# Fitting a minibinder to an IS110 family transposase

The surface covered by this binder combines loops with neighbouring helices and strands. It belongs to an IS110 family transposase from Enterobacteriaceae, and the binder is a helical chain of 77 residues.

Target sequence: MTVYIGIDIARRKFDAAELCDGAYRCKTFENTPAGFTALYNWLKADSIPDIHVCLKATGNYGTALATFLYEKNLKVSVVNPARIKGFAASELTRTKTDKADSRLIARFCKAAQPDPWRPVPAPSENFRL

Starting binder: NKDEIIEELTDFLDEFDKENPQYKKELDEADEIIEYLDWMDFNEEDREKLMKMLEKFAEKYGDLFPEFIKIVLKIFQ

Backbone model:
Amino acid sequence: MTVYIGIDIARRKFDAAELCDGAYRCKTFENTPAGFTALYNWLKADSIPDIHVCLKATGNYGTALATFLYEKNLKVSVVNPARIKGFAASELTRTKTDKADSRLIARFCKAAQPDPWRPVPAPSENFRL
Amino acid sequence: NKDEIIEELTDFLDEFDKENPQYKKELDEADEIIEYLDWMDFNEEDREKLMKMLEKFAEKYGDLFPEFIKIVLKIFQ
């Protein structure tokens, strides 16, 4: 069983939606290390082994959270708004959203199975001349 | 381009917050404009929506955030 998490990240907070068997649970966390730990504990409360987290972030607001989740060995994808907006249009809805919400992002995660995100390696480690 | 303007806006808000920590609610409203800007296409409807949001923001905070409004308006240039 795989649980899909959609996260919409702003400057000081982020909204998370967990999608499991067509049902959602949602929570808001602070965009701080304490909020990252609270999210992790919230995710582990269900004791489900397969978790896929998709993040949509404005600018660079999501890098710290993505790095934290990656270091916790979670499957993490960072998704640009254009892909999420295209997915929303394809869901045969008549409602246009003014911005993504975490539930839409979770549905995108399940449907599109985006590639995992990885941190950029340090440049000096990769050069051999 | 859109990504460069958004980076300029987030940098501005971060610096403003450092110097003016009393304006957290106002900064949250400015962030809503940035989030819409990141989401929008540049069709006529979305541009009109952004302008309406910016007009309401300017009525409330135009004296506080003149530089923020100026940066957002670069989208239309």
């Amino acid at each position: 069983m795989t649980v899909y998490i959609g996260i919409d990240i702003a400057r000081r907070k982020f909204d998370a939606a967990e999608l499991c068997d067509g049902a959602y649970r949602c929570k808001t966390f602070e965009n701080t290390p304490a909020g990252f730990t609270a999210l992790y504990n919230w995710l582990k409360a269900d004791s489900i082994p397969d978790i896929h987290v998709c993040l949509k972030a404005t600018g660079n607001y999501g890098t710290a959270l993505a790095t934290f989740l990656y270091e916790k060995n979670l499957k993490v994808s960072v998704v640009n708004p254009a892909r999420i907006k295209g997915f929303a249009a394809s869901e045969l809805t008549r409602t246009k959203t003014d911005k993504a919400d975490s539930r839409l992002i979770a549905r995108f995660c399940k449907a599109a199975q985006p590639d995992p995100w990885r941190p950029v390696p340090a440049p000096s480690e990769n050069f051999r001349l | 381009n859109k990504d460069e303007i958004i980076e300029e806006l987030t940098d501005f808000l971060d610096e403003f917050d450092k110097e003016n920590p009393q304006y957290k609610k106002e900064l949250d409203e400015a962030d809503e404009i940035i989030e819409y800007l990141d989401w929008m296409d540049f069709n006529e409807e979305d541009r009109e929506k952004l302008m309406k949001m910016l007009e309401k923001f300017a009525e409330k905070y135009g004296d506080l955030f003149p530089e923020f409004i100026k940066i957002v308006l670069k989208i239309f240039q």

All structures and binding changes here are computed predictions, not observations. Each variant edits the binder and is compared with the running best, initially the starting design.

## Variant 1

Are Thr10 to Lys and Lys49 to His together predicted to strengthen binding? No, binding appears weaker. The edits sit in helices 1 and 3. Neither design has a reliable placement on the target, so contacts cannot explain the loss.

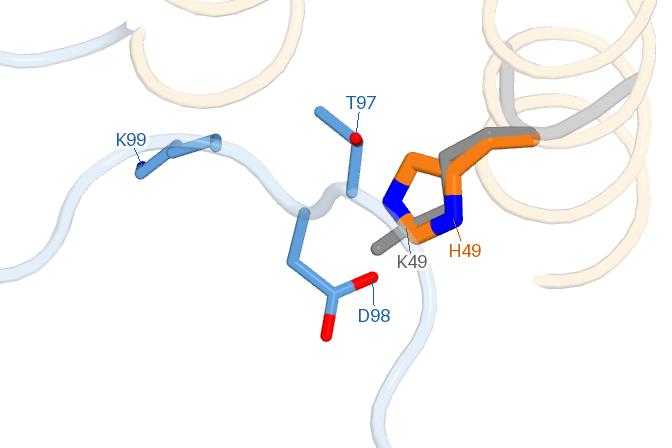
Lys49 to His in an overlay near target Thr97, Asp98 and Lys99, with the old side chain gray, the new one orange and target residues blue. These views use one predicted model apiece and draw its polar contacts as dashes; some don't hold up in repeat predictions, and the text doesn't count them.

## Variant 2

Would you keep or drop Leu27 to Glu with Ile34 to His? Drop them; predicted binding suffers. Both replace hydrophobic side chains in helix 2 with polar ones, but the binder's placement remains too uncertain to explain the result.

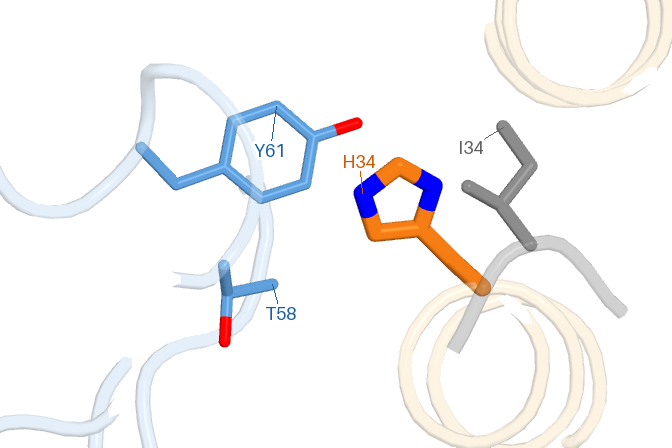
Ile34 to His near target Thr58 and Tyr61.

## Variant 3

Does Asp17 to Ser make a better, worse or equivalent binder? An equivalent one, by prediction. Removing this charge from helix 1 leaves the binding mode unresolved, and the starting design remains the running best.

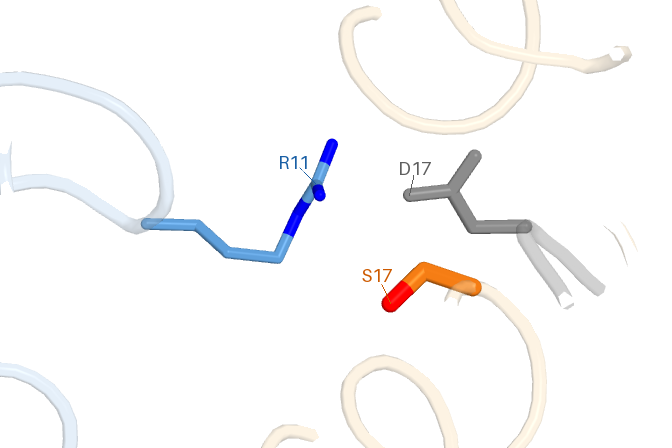
Asp17 to Ser near target Arg11.

## Variant 4

Is Glu7 to Asn with Lys24 to Gln an upgrade or a downgrade? A large predicted upgrade, and the new running best. The binder now has a well-defined position. Asn7 in helix 1 rests against target Asn60, while Gln24 in helix 2 lies along target Arg12 and hydrogen bonds to it.

Replacing lysine plausibly removes repulsion from that arginine, though the edits' contributions cannot be separated.

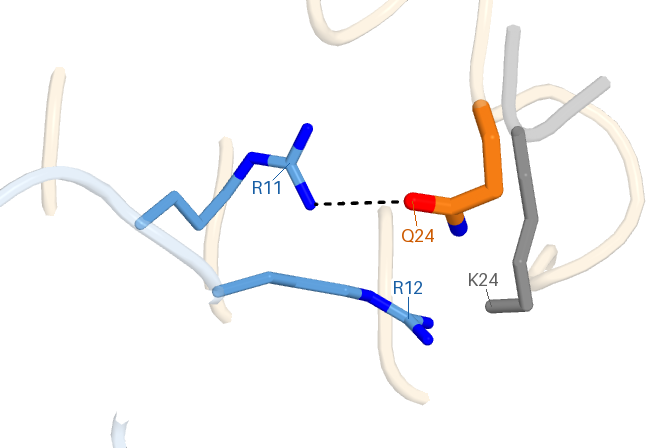
Lys24 to Gln beside target Arg11 and Arg12.

## Variant 5

Suppose Leu13 to Asp, Gln24 to Arg and Leu27 to Ala were present. Would the binder be poorer? Yes, it is predicted to be. Asp13 in helix 1 turns a glancing contact with target Arg11 into a salt bridge. However, Ala27 loses leucine's packing against that arginine, making a backbone hydrogen bond instead, and Arg24 brings positive charge close to target Arg12. These costs may outweigh the gains.

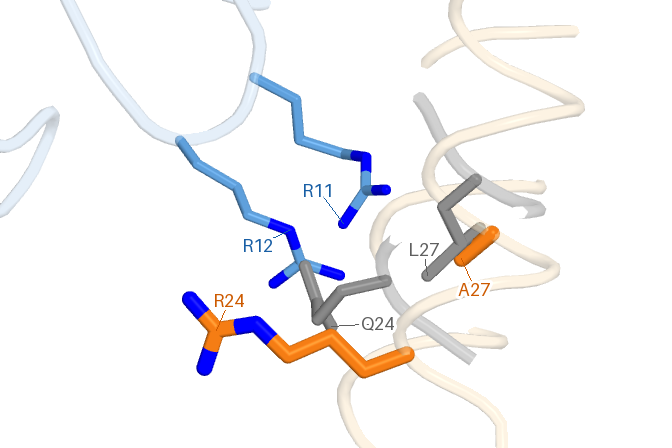
Gln24 to Arg and Leu27 to Ala beside target Arg11 and Arg12.

## Variant 6

What do Gln24 to Met, Leu27 to Arg and Asp28 to Phe do to binding? They greatly weaken predicted binding, and the binder loses its defined position. These helix 2 residues had supplied a hydrogen bond to target Arg12, plus packing and a salt bridge with target Arg11. Removing polar partners while adding positive charge probably suits the arginines poorly.

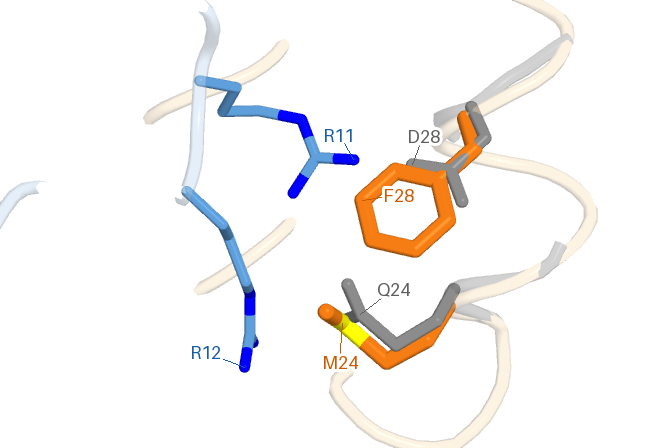
Asp28 to Phe and Gln24 to Met in an overlay with target Arg11 and Arg12.

## Variant 7

Is Glu35 to Asn predicted to bind more strongly? No, it appears comparable and is not carried forward. In helix 2, the glutamate only grazes target Thr58 and Lys99, and asparagine still grazes Thr58. There seems little to lose here at this stage.

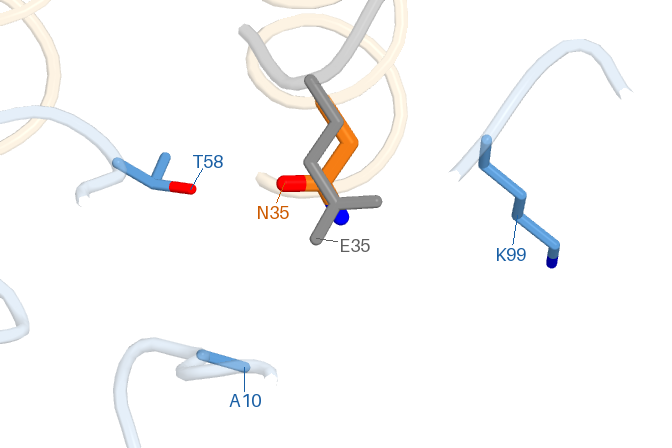
Glu35 to Asn near target Ala10, Thr58 and Lys99.

## Variant 8

Would you keep or drop Thr10 to Ser, Asp17 to Glu and Phe65 to Leu? Drop them; modelled binding declines. Thr10 fits against target Thr58, Gly59 and Tyr61 and hydrogen bonds to the backbone of Asn60. Serine, a methyl group smaller, retains only the Tyr61 contact, and binder Asn7 and Asp11 also lose contacts with Asn60.

Glu17 preserves the salt bridges to target Arg11 and Arg12, and loop position 65 makes no lasting target contact. A looser helix 1 may explain the decline, but no edit is isolated.

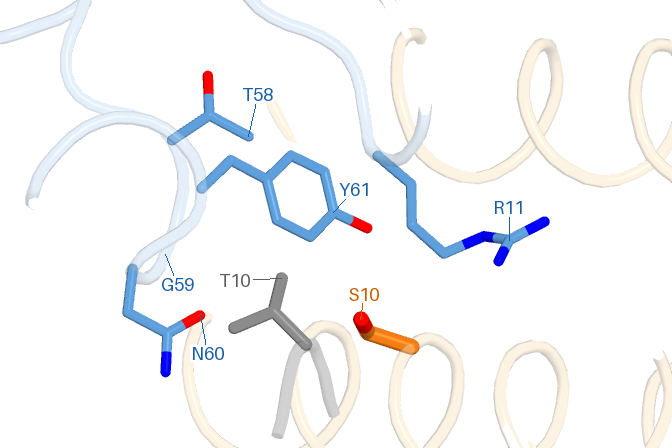
Thr10 to Ser beside target Arg11 and the Thr58 to Tyr61 stretch.

## Variant 9

Is the binder better, worse or equivalent with Asp38 to Ser? Better, by prediction, so this becomes the running best. Aspartate in helix 2 presses against target Pro81, whereas serine only brushes it. Binder Glu35 gains a salt bridge to target Lys56 and Trp39 packs against that lysine, while some packing on target Thr58 disappears. The smaller, neutral residue may let the helix settle more favorably.

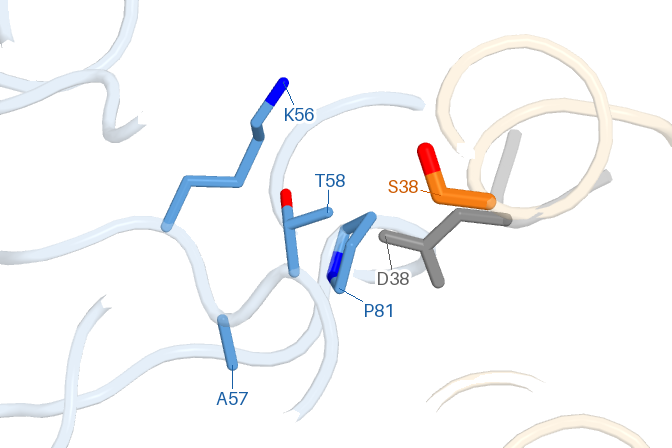
Asp38 to Ser near target Lys56, Thr58 and Pro81.

## Variant 10

Do Leu27 to Lys, Asp28 to Glu and Ser38 to Gly amount to an upgrade or a downgrade? A large predicted downgrade, with no dependable placement. Lysine puts positive charge where leucine lay against target Arg11, glutamate lengthens that arginine's salt-bridge partner, and glycine may destabilize helix 2. Any of these could contribute.

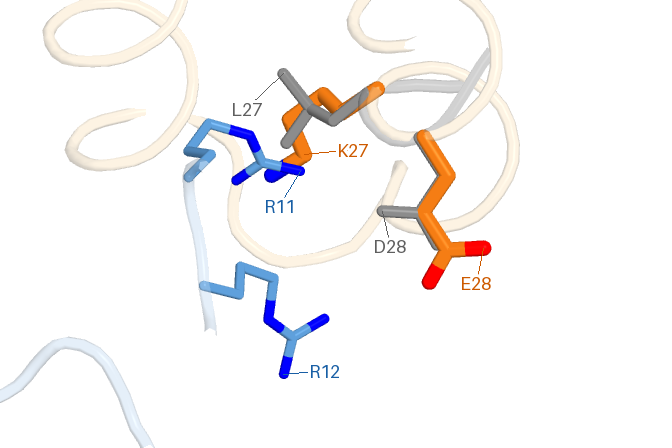
Leu27 to Lys and Asp28 to Glu near target Arg11 and Arg12.

## Variant 11

Would the binder be poorer with Asp17 to Glu alone? Yes, much poorer in the model. Aspartate packs against target Arg11 and forms salt bridges with both Arg11 and Arg12. Glutamate keeps only the Arg11 bridge. Binder Asp28 picks up Arg12, but Gln24 loses its hydrogen bond there, and helix 1 loses packing on target Asn60 and Tyr61.

The charge is unchanged, so the extra length probably disturbs the fit. Serine's earlier harmlessness came in a design without a defined interface.

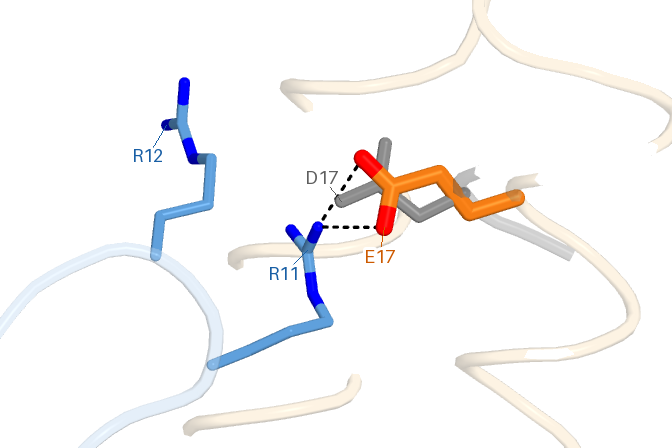
Asp17 to Glu beside target Arg11 and Arg12.

## Variant 12

What do Asp3 to Asn and Asp11 to Leu do to binding? They sharply weaken it in the prediction, leaving the placement uncertain. In helix 1, Asp3 only skims target Asn80, while Asp11 packs against and hydrogen bonds to target Asn60. Leucine's side chain cannot make that bond, making it the likelier cause.

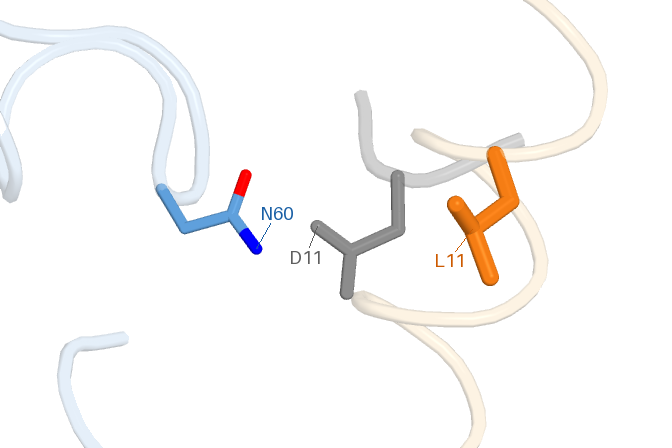
Asp11 to Leu near target Asn60.

## Variant 13

Are Ile6 to Tyr, Thr10 to His and Gln24 to Asn predicted to strengthen binding? No, it appears far weaker, with no settled binding mode. Positions 6 and 10 face the target loop around Gly59, where bulky rings may not fit. The shorter Asn24 may also miss the hydrogen bonds glutamine makes with target Arg11 and Arg12.

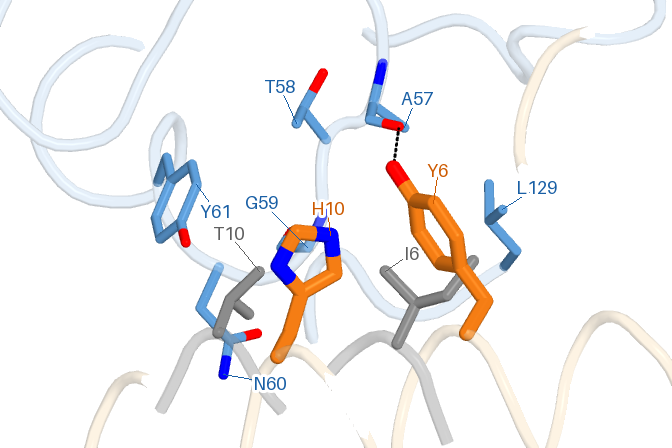
Thr10 to His and Ile6 to Tyr near target Thr58, Gly59, Asn60 and Tyr61.

## Variant 14

Would you keep or drop Asp14 to Met? Keep it as the running best; predicted binding improves. Aspartate in helix 1 packs against target Tyr61, and methionine extends that contact to Asn60. A flexible, nonpolar side chain probably suits the aromatic ring better and avoids the cost of partly burying a charge.

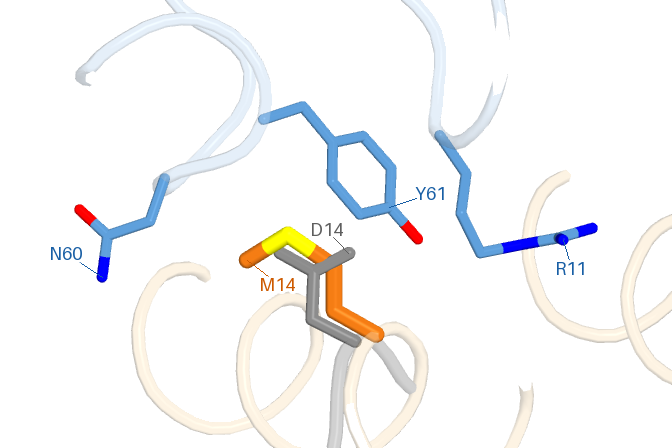
Asp14 to Met near target Arg11, Asn60 and Tyr61.

## Variant 15

Is the binder better, worse or equivalent with Ile6 to Thr, Tyr36 to Phe and Phe65 to Leu? Better, by prediction, and all three carry forward. Isoleucine only grazes target Thr58 and Gly59, whereas the smaller threonine packs against Gly59, as binder Asn7 now does too. Helix 1 may fit more closely, although positions 36 and 65, which lack persistent target contacts, could help indirectly.

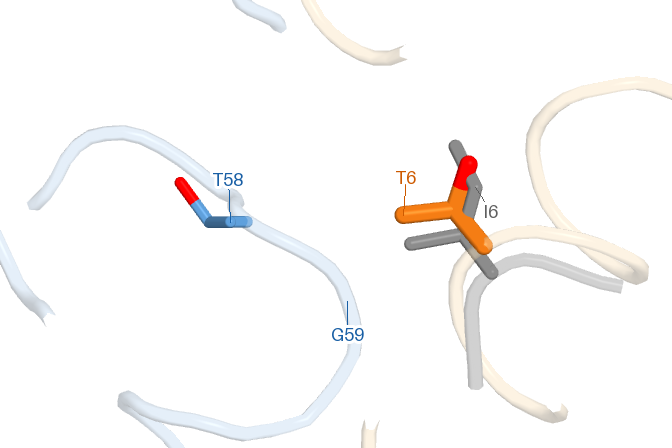
Ile6 to Thr beside target Thr58 and Gly59.

## Variant 16

Is Asp31 to Met an upgrade or a downgrade? A large downgrade in predicted binding. Aspartate in helix 2 forms a salt bridge with target Arg11 and a hydrogen bond with Tyr61. Methionine packs against both and against Thr58, but supplies neither polar interaction. Binder Asp17 also loses its bridge to target Arg12, which Asp28 takes up. Added packing apparently cannot replace this carboxylate.

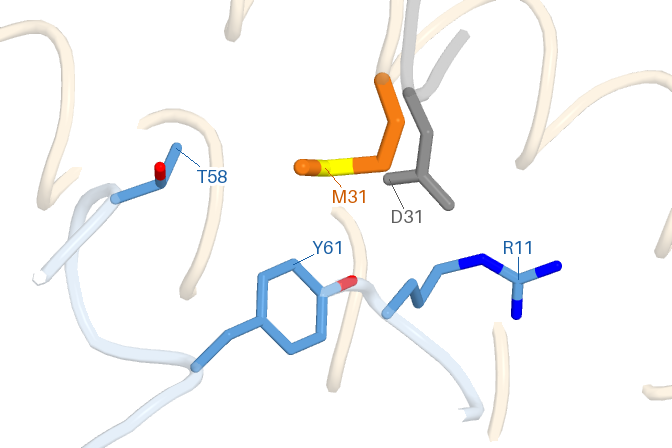
Asp31 to Met beside target Arg11, Thr58 and Tyr61.

## Variant 17

Suppose Leu27 to Gln and Asp28 to Asn were present. Would the binder be poorer? Yes, it is predicted to be far poorer, and its placement becomes unreliable. The edits remove a hydrophobic surface and a negative charge that both engage target Arg11. Similar-sized amides seem inadequate substitutes, though either edit could dominate.

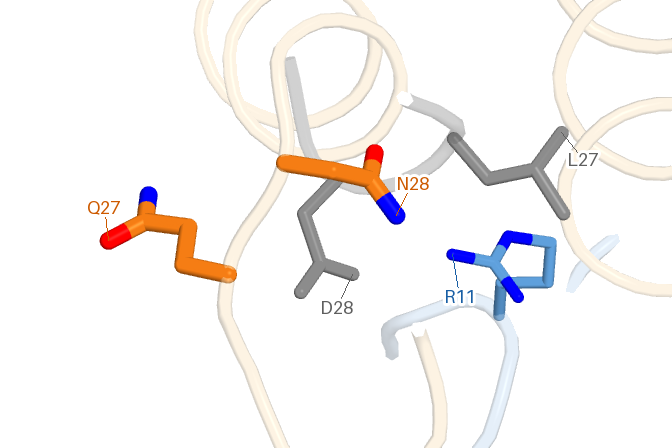
Leu27 to Gln and Asp28 to Asn in an overlay with target Arg11.

## The best design

Variant 15 is best overall, with a confidently modelled interface and far better predicted binding than the start. It carries Ile6 to Thr, Glu7 to Asn, Asp14 to Met, Lys24 to Gln, Tyr36 to Phe, Asp38 to Ser and Phe65 to Leu.

Final binder: NKDEITNELTDFLMEFDKENPQYQKELDEADEIIEFLSWMDFNEEDREKLMKMLEKFAEKYGDLLPEFIKIVLKIFQ

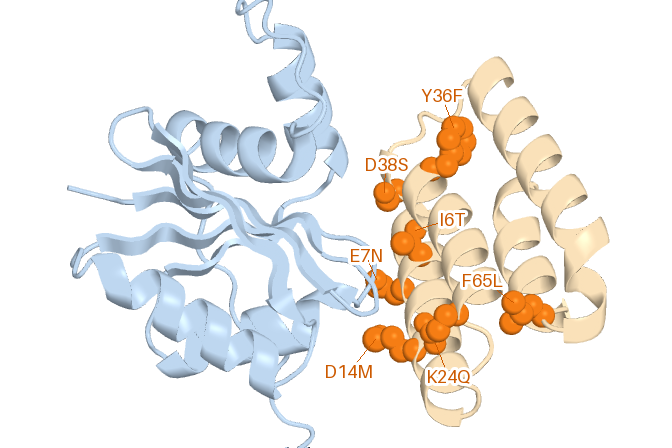
The final complex, with the target pale blue, the binder pale orange and side chains that differ from the start as orange spheres.

## What this target wants

Around target Arg11 and Arg12, the predictions favor aspartates at binder positions 17, 28 and 31, a hydrogen-bonding glutamine at 24 and hydrophobic leucine at 27. Single edits support Asp17 and Asp31; the rest rely on combined edits.

Along target Gly59, Asn60 and Tyr61, they favor compact polar residues on the binder (Thr6, Asn7, Thr10 and Asp11) with nonpolar Met14 alongside.

At the far edge, they favor small, neutral Ser38. Binder Trp39 packs against target Pro81, Ile84 and Lys85, and Asp41 pairs with Lys85, though neither binder position was varied. Binder Glu35 pairs with target Lys56 but lies near the like charges of Asp8 and Asp101.

The predictions discourage positive charge facing the arginines, bulky rings against the Gly59 loop, a longer acid at position 17, and trading the polar bonds of Asp31 for hydrophobic packing.